The starting design is a 65-residue minibinder that lays its first helix across several strands and neighbouring loops of its target, with further contacts from its third helix. The target is a DUF4258 domain-containing protein from Streptomycetaceae, possibly just one domain of it. All structures and binding changes described here come from computer prediction, not from laboratory measurement.

Target sequence: MTEVFFSDEAEKMRAELTAGEGLAVSGIRTALMLEPRQGERRAGYDPAVEDYVVRLAEETTRGRGISVLYRYHHTMDAVLITWLVVGP

Starting design: DEELFEKLVKSVFNFMGKRDREALAVLRKYVFKMREVAKTSRSERIIKVTRLAAETLEAGEKELN

Predicted starting complex, target first:
Amino acid sequence: MTEVFFSDEAEKMRAELTAGEGLAVSGIRTALMLEPRQGERRAGYDPAVEDYVVRLAEETTRGRGISVLYRYHHTMDAVLITWLVVGP
Amino acid sequence: DEELFEKLVKSVFNFMGKRDREALAVLRKYVFKMREVAKTSRSERIIKVTRLAAETLEAGEKELN
């Protein structure tokens, strides 16, 4: 199962979310453990590290929409959530 | 050991992004610490990731030193 971690910056952003927004972000962490490549691939291909974004809609968060930016290291089978983009 | 493993993985990502001597030094620190843990670990995950991180460190030392 894929290891998923939050960067220090992402943890700070996560701490400022509402309960519903936080639950949705925790849910995507769990989903990425099962399917790390589910996000939309971003530009800039690196053979070892792939960049992705996954969008959490307002209906899912019960608040603001959140884009979850993450990198996947396919050889280690690990994900680092690097940034959360909140809002419109 | 969970905290150390997380720091190791984060140090690999950081080095892959910055590729400078400071990031390499952090990676070296956690590779060396995790190699001690891996000696007695029964976790295939810990052993595999520690080996891969050590390979990244070795390549980085050739690149920057």

Along the binder's first helix, Phe5, Glu6 and Val9 gather around the target's own Phe5, followed at the interface by Lys10, Val12, Phe13 and Met16. The third helix contributes Arg45 and Leu52. Each design below makes one change to the parent sequence, meaning the best design so far.

What happens with F5L, in the first helix, where the binder's Phe5 rests against target Glu3 and Phe5? The modelled interaction gets weaker, and the parent sequence keeps its phenylalanine. The variant cannot be placed reliably on the target, so its contacts are unknown. Leucine is still hydrophobic, but a broad, flat ring may cover this stretch of strand better than a smaller, branched side chain.

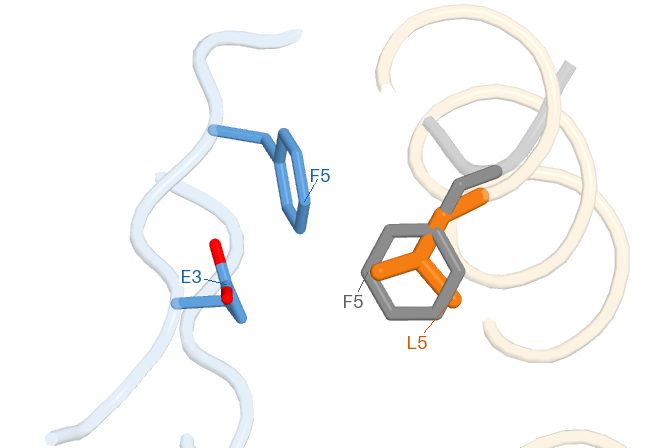
F5L is shown near target Glu3 and Phe5, with the old side chain in gray, the new one in orange and the target's residues in blue. These views use one predicted model apiece and draw its polar contacts as dashes; the text counts only contacts that most of the models share.

Next door, the binder's Glu6 lies against target Phe5, so how does the hydrophobic replacement E6I fare? This design is predicted to bind more weakly and is set aside. No dependable arrangement of the complex emerges. Isoleucine might seem a natural partner for an aromatic ring, but glutamate can offer its carbon stem while turning its charged tip to water, which may suit this spot better.

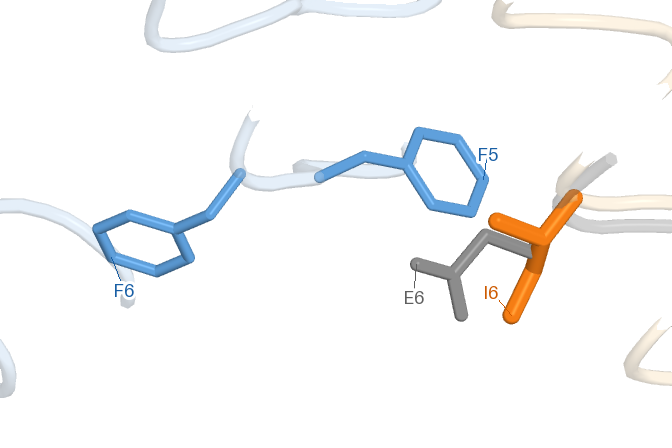
E6I is shown beside target Phe5 and Phe6.

One turn along, the binder's Lys10 forms a salt bridge with target Asp8, hydrogen bonds to the backbone of target Phe6 and touches target Leu80. What does K10Q do here? The modelled interface deteriorates, so Lys10 stays. The variant's position is uncertain, but glutamine is shorter and neutral, and losing the charge pairing with Asp8 is a plausible cause.

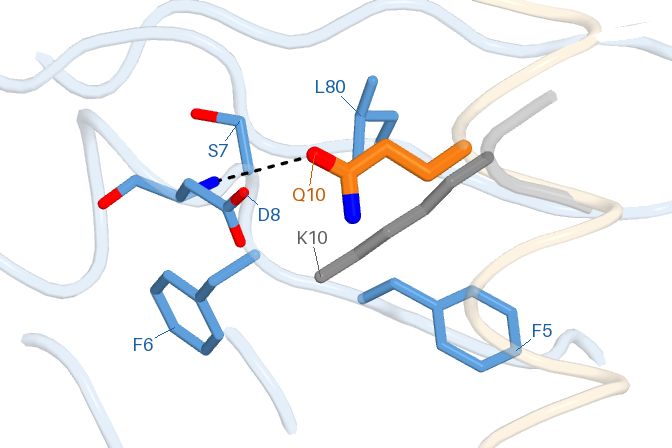
K10Q is shown with target Phe5, Phe6, Ser7, Asp8 and Leu80.

Suppose the binder's Glu6, with its contact to target Phe5, keeps its charge but becomes shorter: how does E6D compare? It is expected to hurt and is not carried forward. Again there is no trustworthy pose to inspect. Since both aspartate and isoleucine fall behind, neither negative charge nor hydrophobicity alone seems sufficient, and glutamate's reach and flexibility may be what counts.

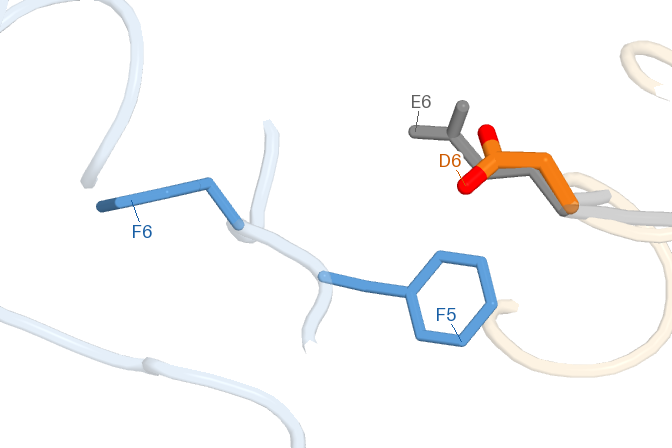
E6D is shown next to target Phe5 and Phe6.

The binder's Phe13, also in the first helix, sits among target Arg71, His73, Met76, Ala78, Val79 and Leu80. What follows when F13A trims it to a methyl group? The modelled interaction gets much weaker, and the change is dropped. The prediction leaves the binding arrangement in doubt, though alanine presumably leaves most of this largely hydrophobic patch uncovered.

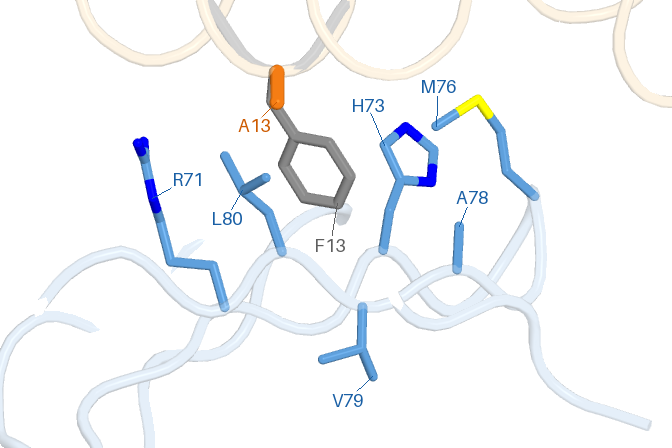
F13A, laid onto the parent's pose, is shown among target Arg71, His73, Met76, Ala78, Val79 and Leu80.

How about K10Y, which puts an aromatic ring where the binder's lysine meets target Phe6, Asp8 and Leu80? Weaker binding is predicted, with no reliable placement, and the parent sequence stands. Tyrosine can in principle both pack and hydrogen bond. Like glutamine, however, it lacks a positive charge, which supports the idea that the salt bridge to Asp8 matters.

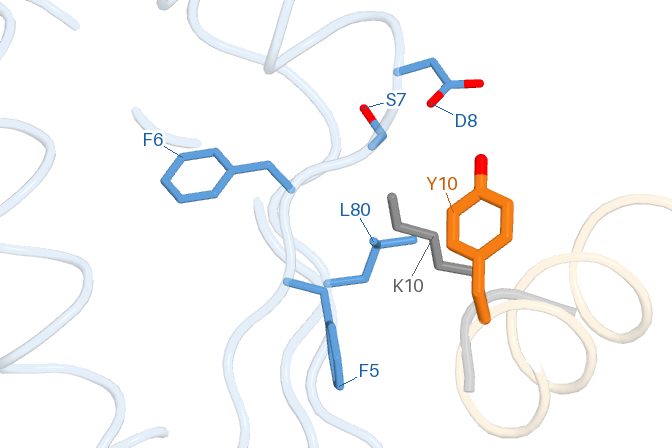
K10Y is shown alongside target Phe5, Phe6, Ser7, Asp8 and Leu80.

What if F13G removes altogether the binder side chain that nestles between target Arg71, His73, Met76 and their neighbours? The modelled interface deteriorates sharply, and Phe13 is retained. No contacts can be assigned with confidence. Glycine probably leaves the same gap as alanine, and its flexible backbone may also loosen the helix.

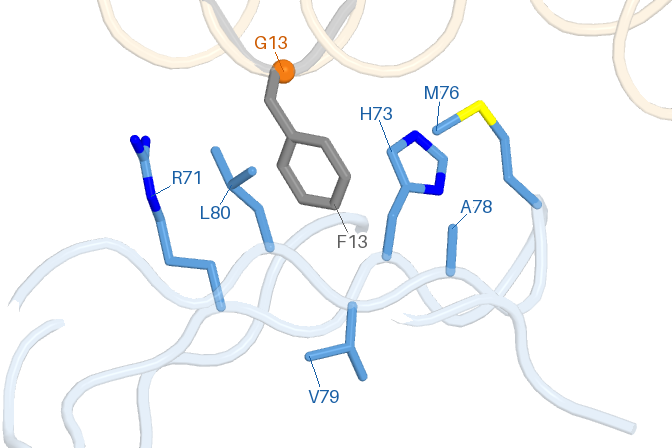
F13G, superimposed on the parent's pose, is shown with target Arg71, His73, Met76, Ala78, Val79 and Leu80.

F13L offers a sizeable aliphatic side chain to the same patch, where the binder's ring touches target Met76, Ala78, Val79 and Leu80 among others. How does the target respond? The design is predicted to bind far more weakly and is discarded. Its pose is unresolved, but the result suggests that hydrophobic character is not enough without the ring's size and flat shape.

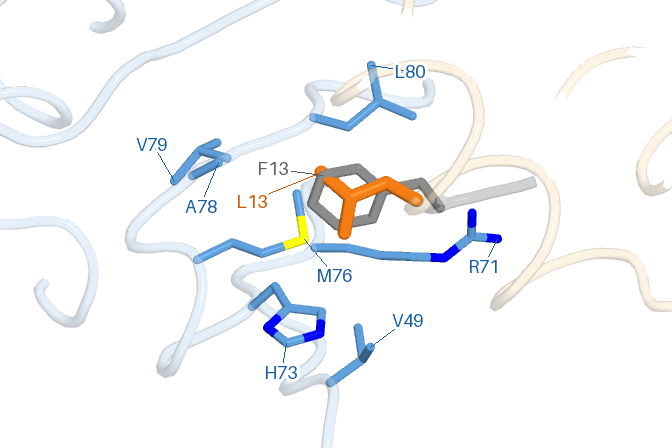
F13L is shown amid target Val49, Arg71, His73, Met76, Ala78, Val79 and Leu80.

And what of F13V, which replaces that ring, seated by target His73 and Leu80, with a compact branched group? This change is expected to hurt a great deal, so the parent sequence is unaltered. The complex again has no convincing arrangement. Valine likely reaches too little of the patch, and branching close to the backbone is generally less favorable in a helix.

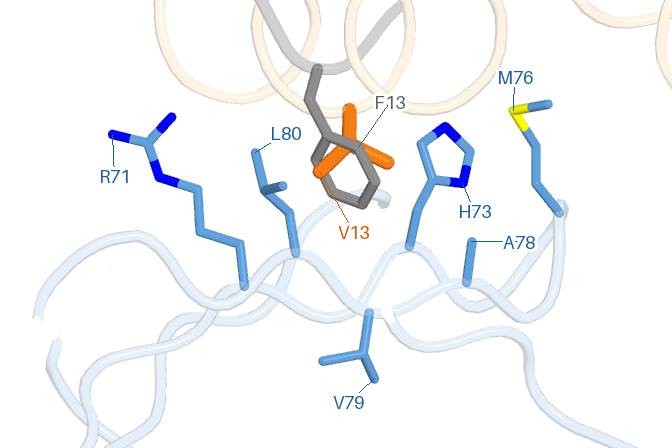
F13V is shown facing target Arg71, His73, Met76, Ala78, Val79 and Leu80.

F13Y keeps the binder's ring, which contacts target Arg71, His73 and the hydrophobic residues beside them, and adds a hydroxyl. What difference does that make? A large one: the modelled interaction becomes much weaker, and tyrosine is not adopted. Without a dependable pose the reason is a guess, but the hydroxyl may crowd the site or be buried without a hydrogen-bonding partner.

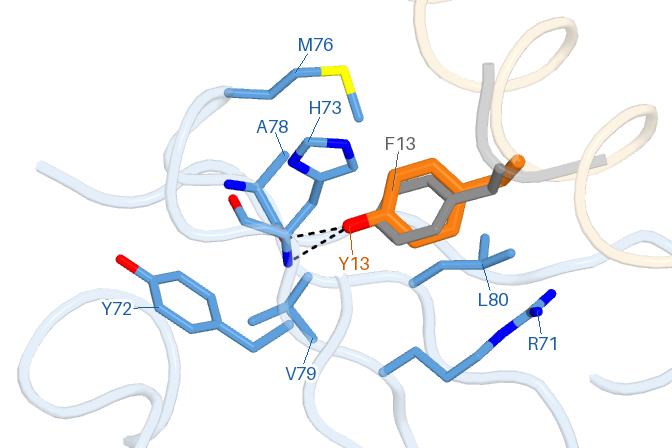
F13Y is shown with target Arg71, Tyr72, His73, Met76, Ala78, Val79 and Leu80.

How does a larger aromatic group fare when F13W takes over the binder's seat among target Arg71, His73, Met76 and Leu80? Predicted binding is far weaker, and the starting design remains the parent sequence. The new contacts are uncertain, though the double ring may simply be too bulky. With smaller, larger and more polar replacements all falling well behind, this site appears closely matched to phenylalanine.

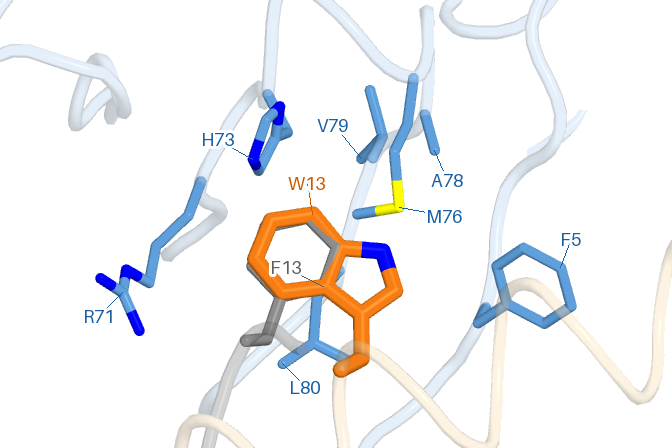
F13W is shown among target Phe5, Arg71, His73, Met76, Ala78, Val79 and Leu80.

Near the beginning of the first helix, the binder's Glu2 makes no consistent contact with the target. What comes of reversing its charge with E2R? The design is predicted to bind much more tightly and becomes the parent sequence. Arg2 forms a salt bridge with target Glu3, and the binder's Arg45 gains hydrogen bonds to the backbone of target Met76 and Asp77. Replacing a possible repulsion with an attraction likely helps settle the binder against this acidic part of the target.

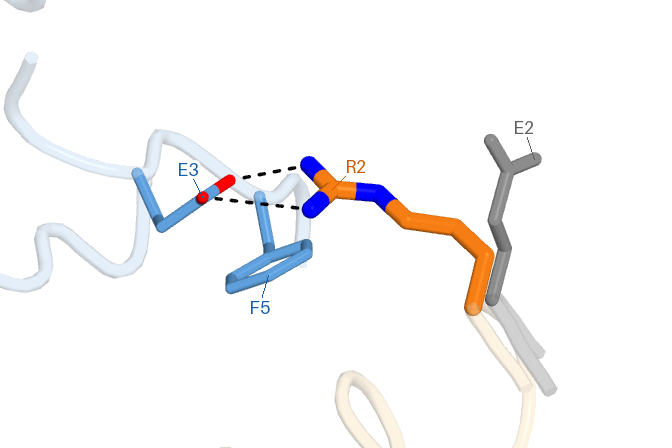
E2R is shown near target Glu3 and Phe5.

In the third helix, the binder's Leu52 leans on target Thr75 and Met76, both in a loop. With Arg2 in place, what is the effect of L52I, which only moves a branch in the side chain? The modelled interface improves, and the change joins the parent sequence. Ile52 touches the same two residues, so the contacts do not explain the gain, although its shape may fit the loop more snugly.

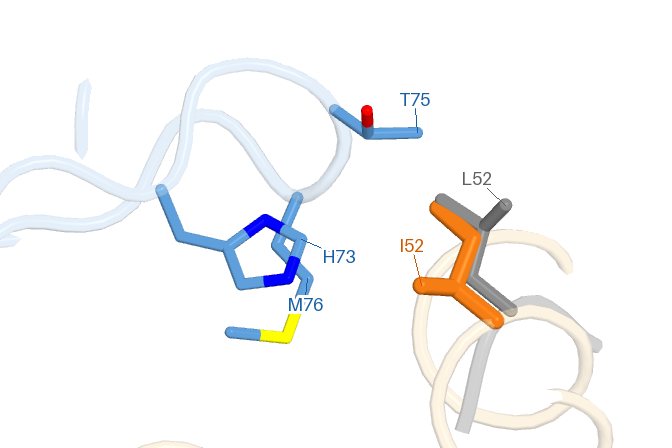
L52I is shown beside target His73, Thr75 and Met76.

The binder's Arg45, also in the third helix, now lies against target Glu3, forms a salt bridge with it and hydrogen bonds to the backbone of target Met76 and Asp77. Where does R45Y leave the design? The modelled interaction is about as strong as before, and the parent sequence keeps arginine. Tyrosine loses the salt bridge but preserves the packing and those hydrogen bonds. Elsewhere, the backbone of binder Phe13 gains a hydrogen bond to target Arg71, while binder Phe5 loses contact with target Glu3 and Phe5. These gains and losses may roughly cancel.

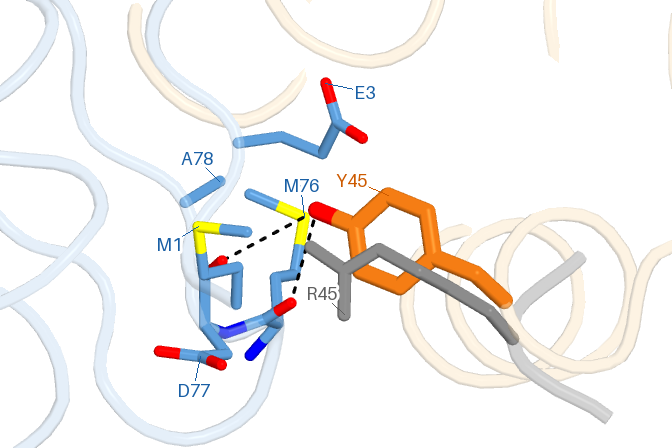
R45Y is shown with target Met1, Glu3, Met76, Asp77 and Ala78.

What if R45A instead cuts back that arginine, with its links to target Glu3, Met76 and Asp77? Predicted binding is essentially unchanged, and Arg45 again stays. Ala45 only grazes Glu3, so the arginine's contacts apparently add little overall, perhaps because the binder's Arg2 also pairs with Glu3. A residue can look well connected in a model and still be replaceable.

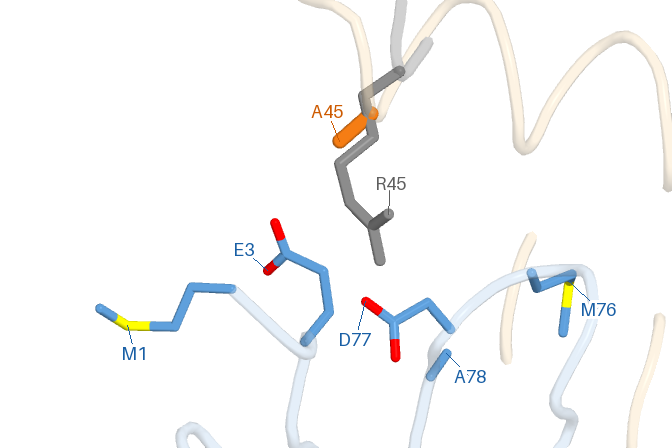
R45A is shown near target Met1, Glu3, Met76, Asp77 and Ala78.

Toward the end of the first helix, the binder's Gly17 just brushes target Arg71. How does G17E turn out? It is expected to help and is carried forward. Glu17 still makes only glancing contact with Arg71, while the binder's Arg45 gains a hydrogen bond to the backbone of target Met1. The local contacts offer no clear explanation. Glutamate may steady the helix better than glycine, or feel a longer-range attraction to the target's arginine.

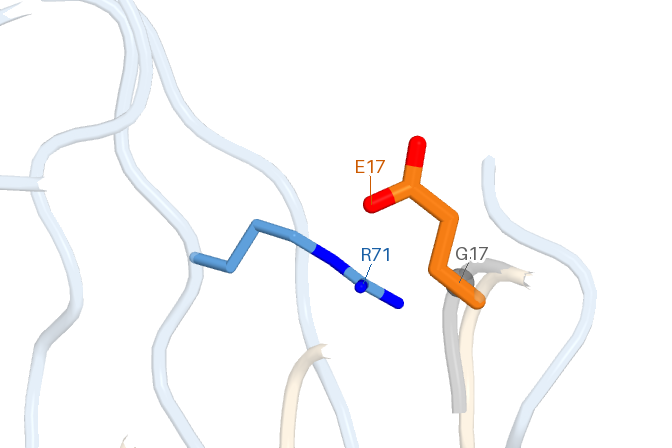
G17E is shown next to target Arg71.

The best design of the series is E2R+L52I+G17E, which has a confidently modelled interface and is predicted to bind far more tightly than the starting design.

Final sequence: DRELFEKLVKSVFNFMEKRDREALAVLRKYVFKMREVAKTSRSERIIKVTRIAAETLEAGEKELN

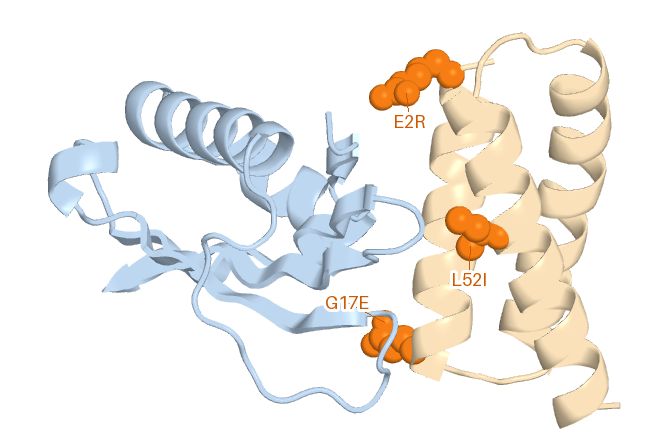
The whole final complex is shown with the target in pale blue, the binder in pale orange and the side chains that differ from the start as orange spheres.

Against this target, the predictions favor a binder whose first helix carries most of the interface. Above all they favor phenylalanine at position 13, facing the patch around target His73, Met76 and Leu80. They also prefer an aromatic Phe5 and a long, flexible Glu6 against target Phe5, and positive side chains opposite the target's acids: Lys10 for Asp8 and Arg2 for Glu3. Glutamate is preferred to glycine at binder position 17, and isoleucine to leucine at position 52, beside target Thr75 and Met76.

Binder position 45 tolerates tyrosine or alanine, at least with Arg2 and Ile52 present. In the final model, the binder's Val9, Val12, Met16 and Val49 add hydrophobic contacts and its Arg19 pairs with target Asp46, but none of these is varied, so their importance is untested. The predictions argue against leaving a negative charge at binder position 2, neutralizing Lys10, shortening or branching Glu6, giving up the ring of Phe5 and, most strongly, replacing Phe13.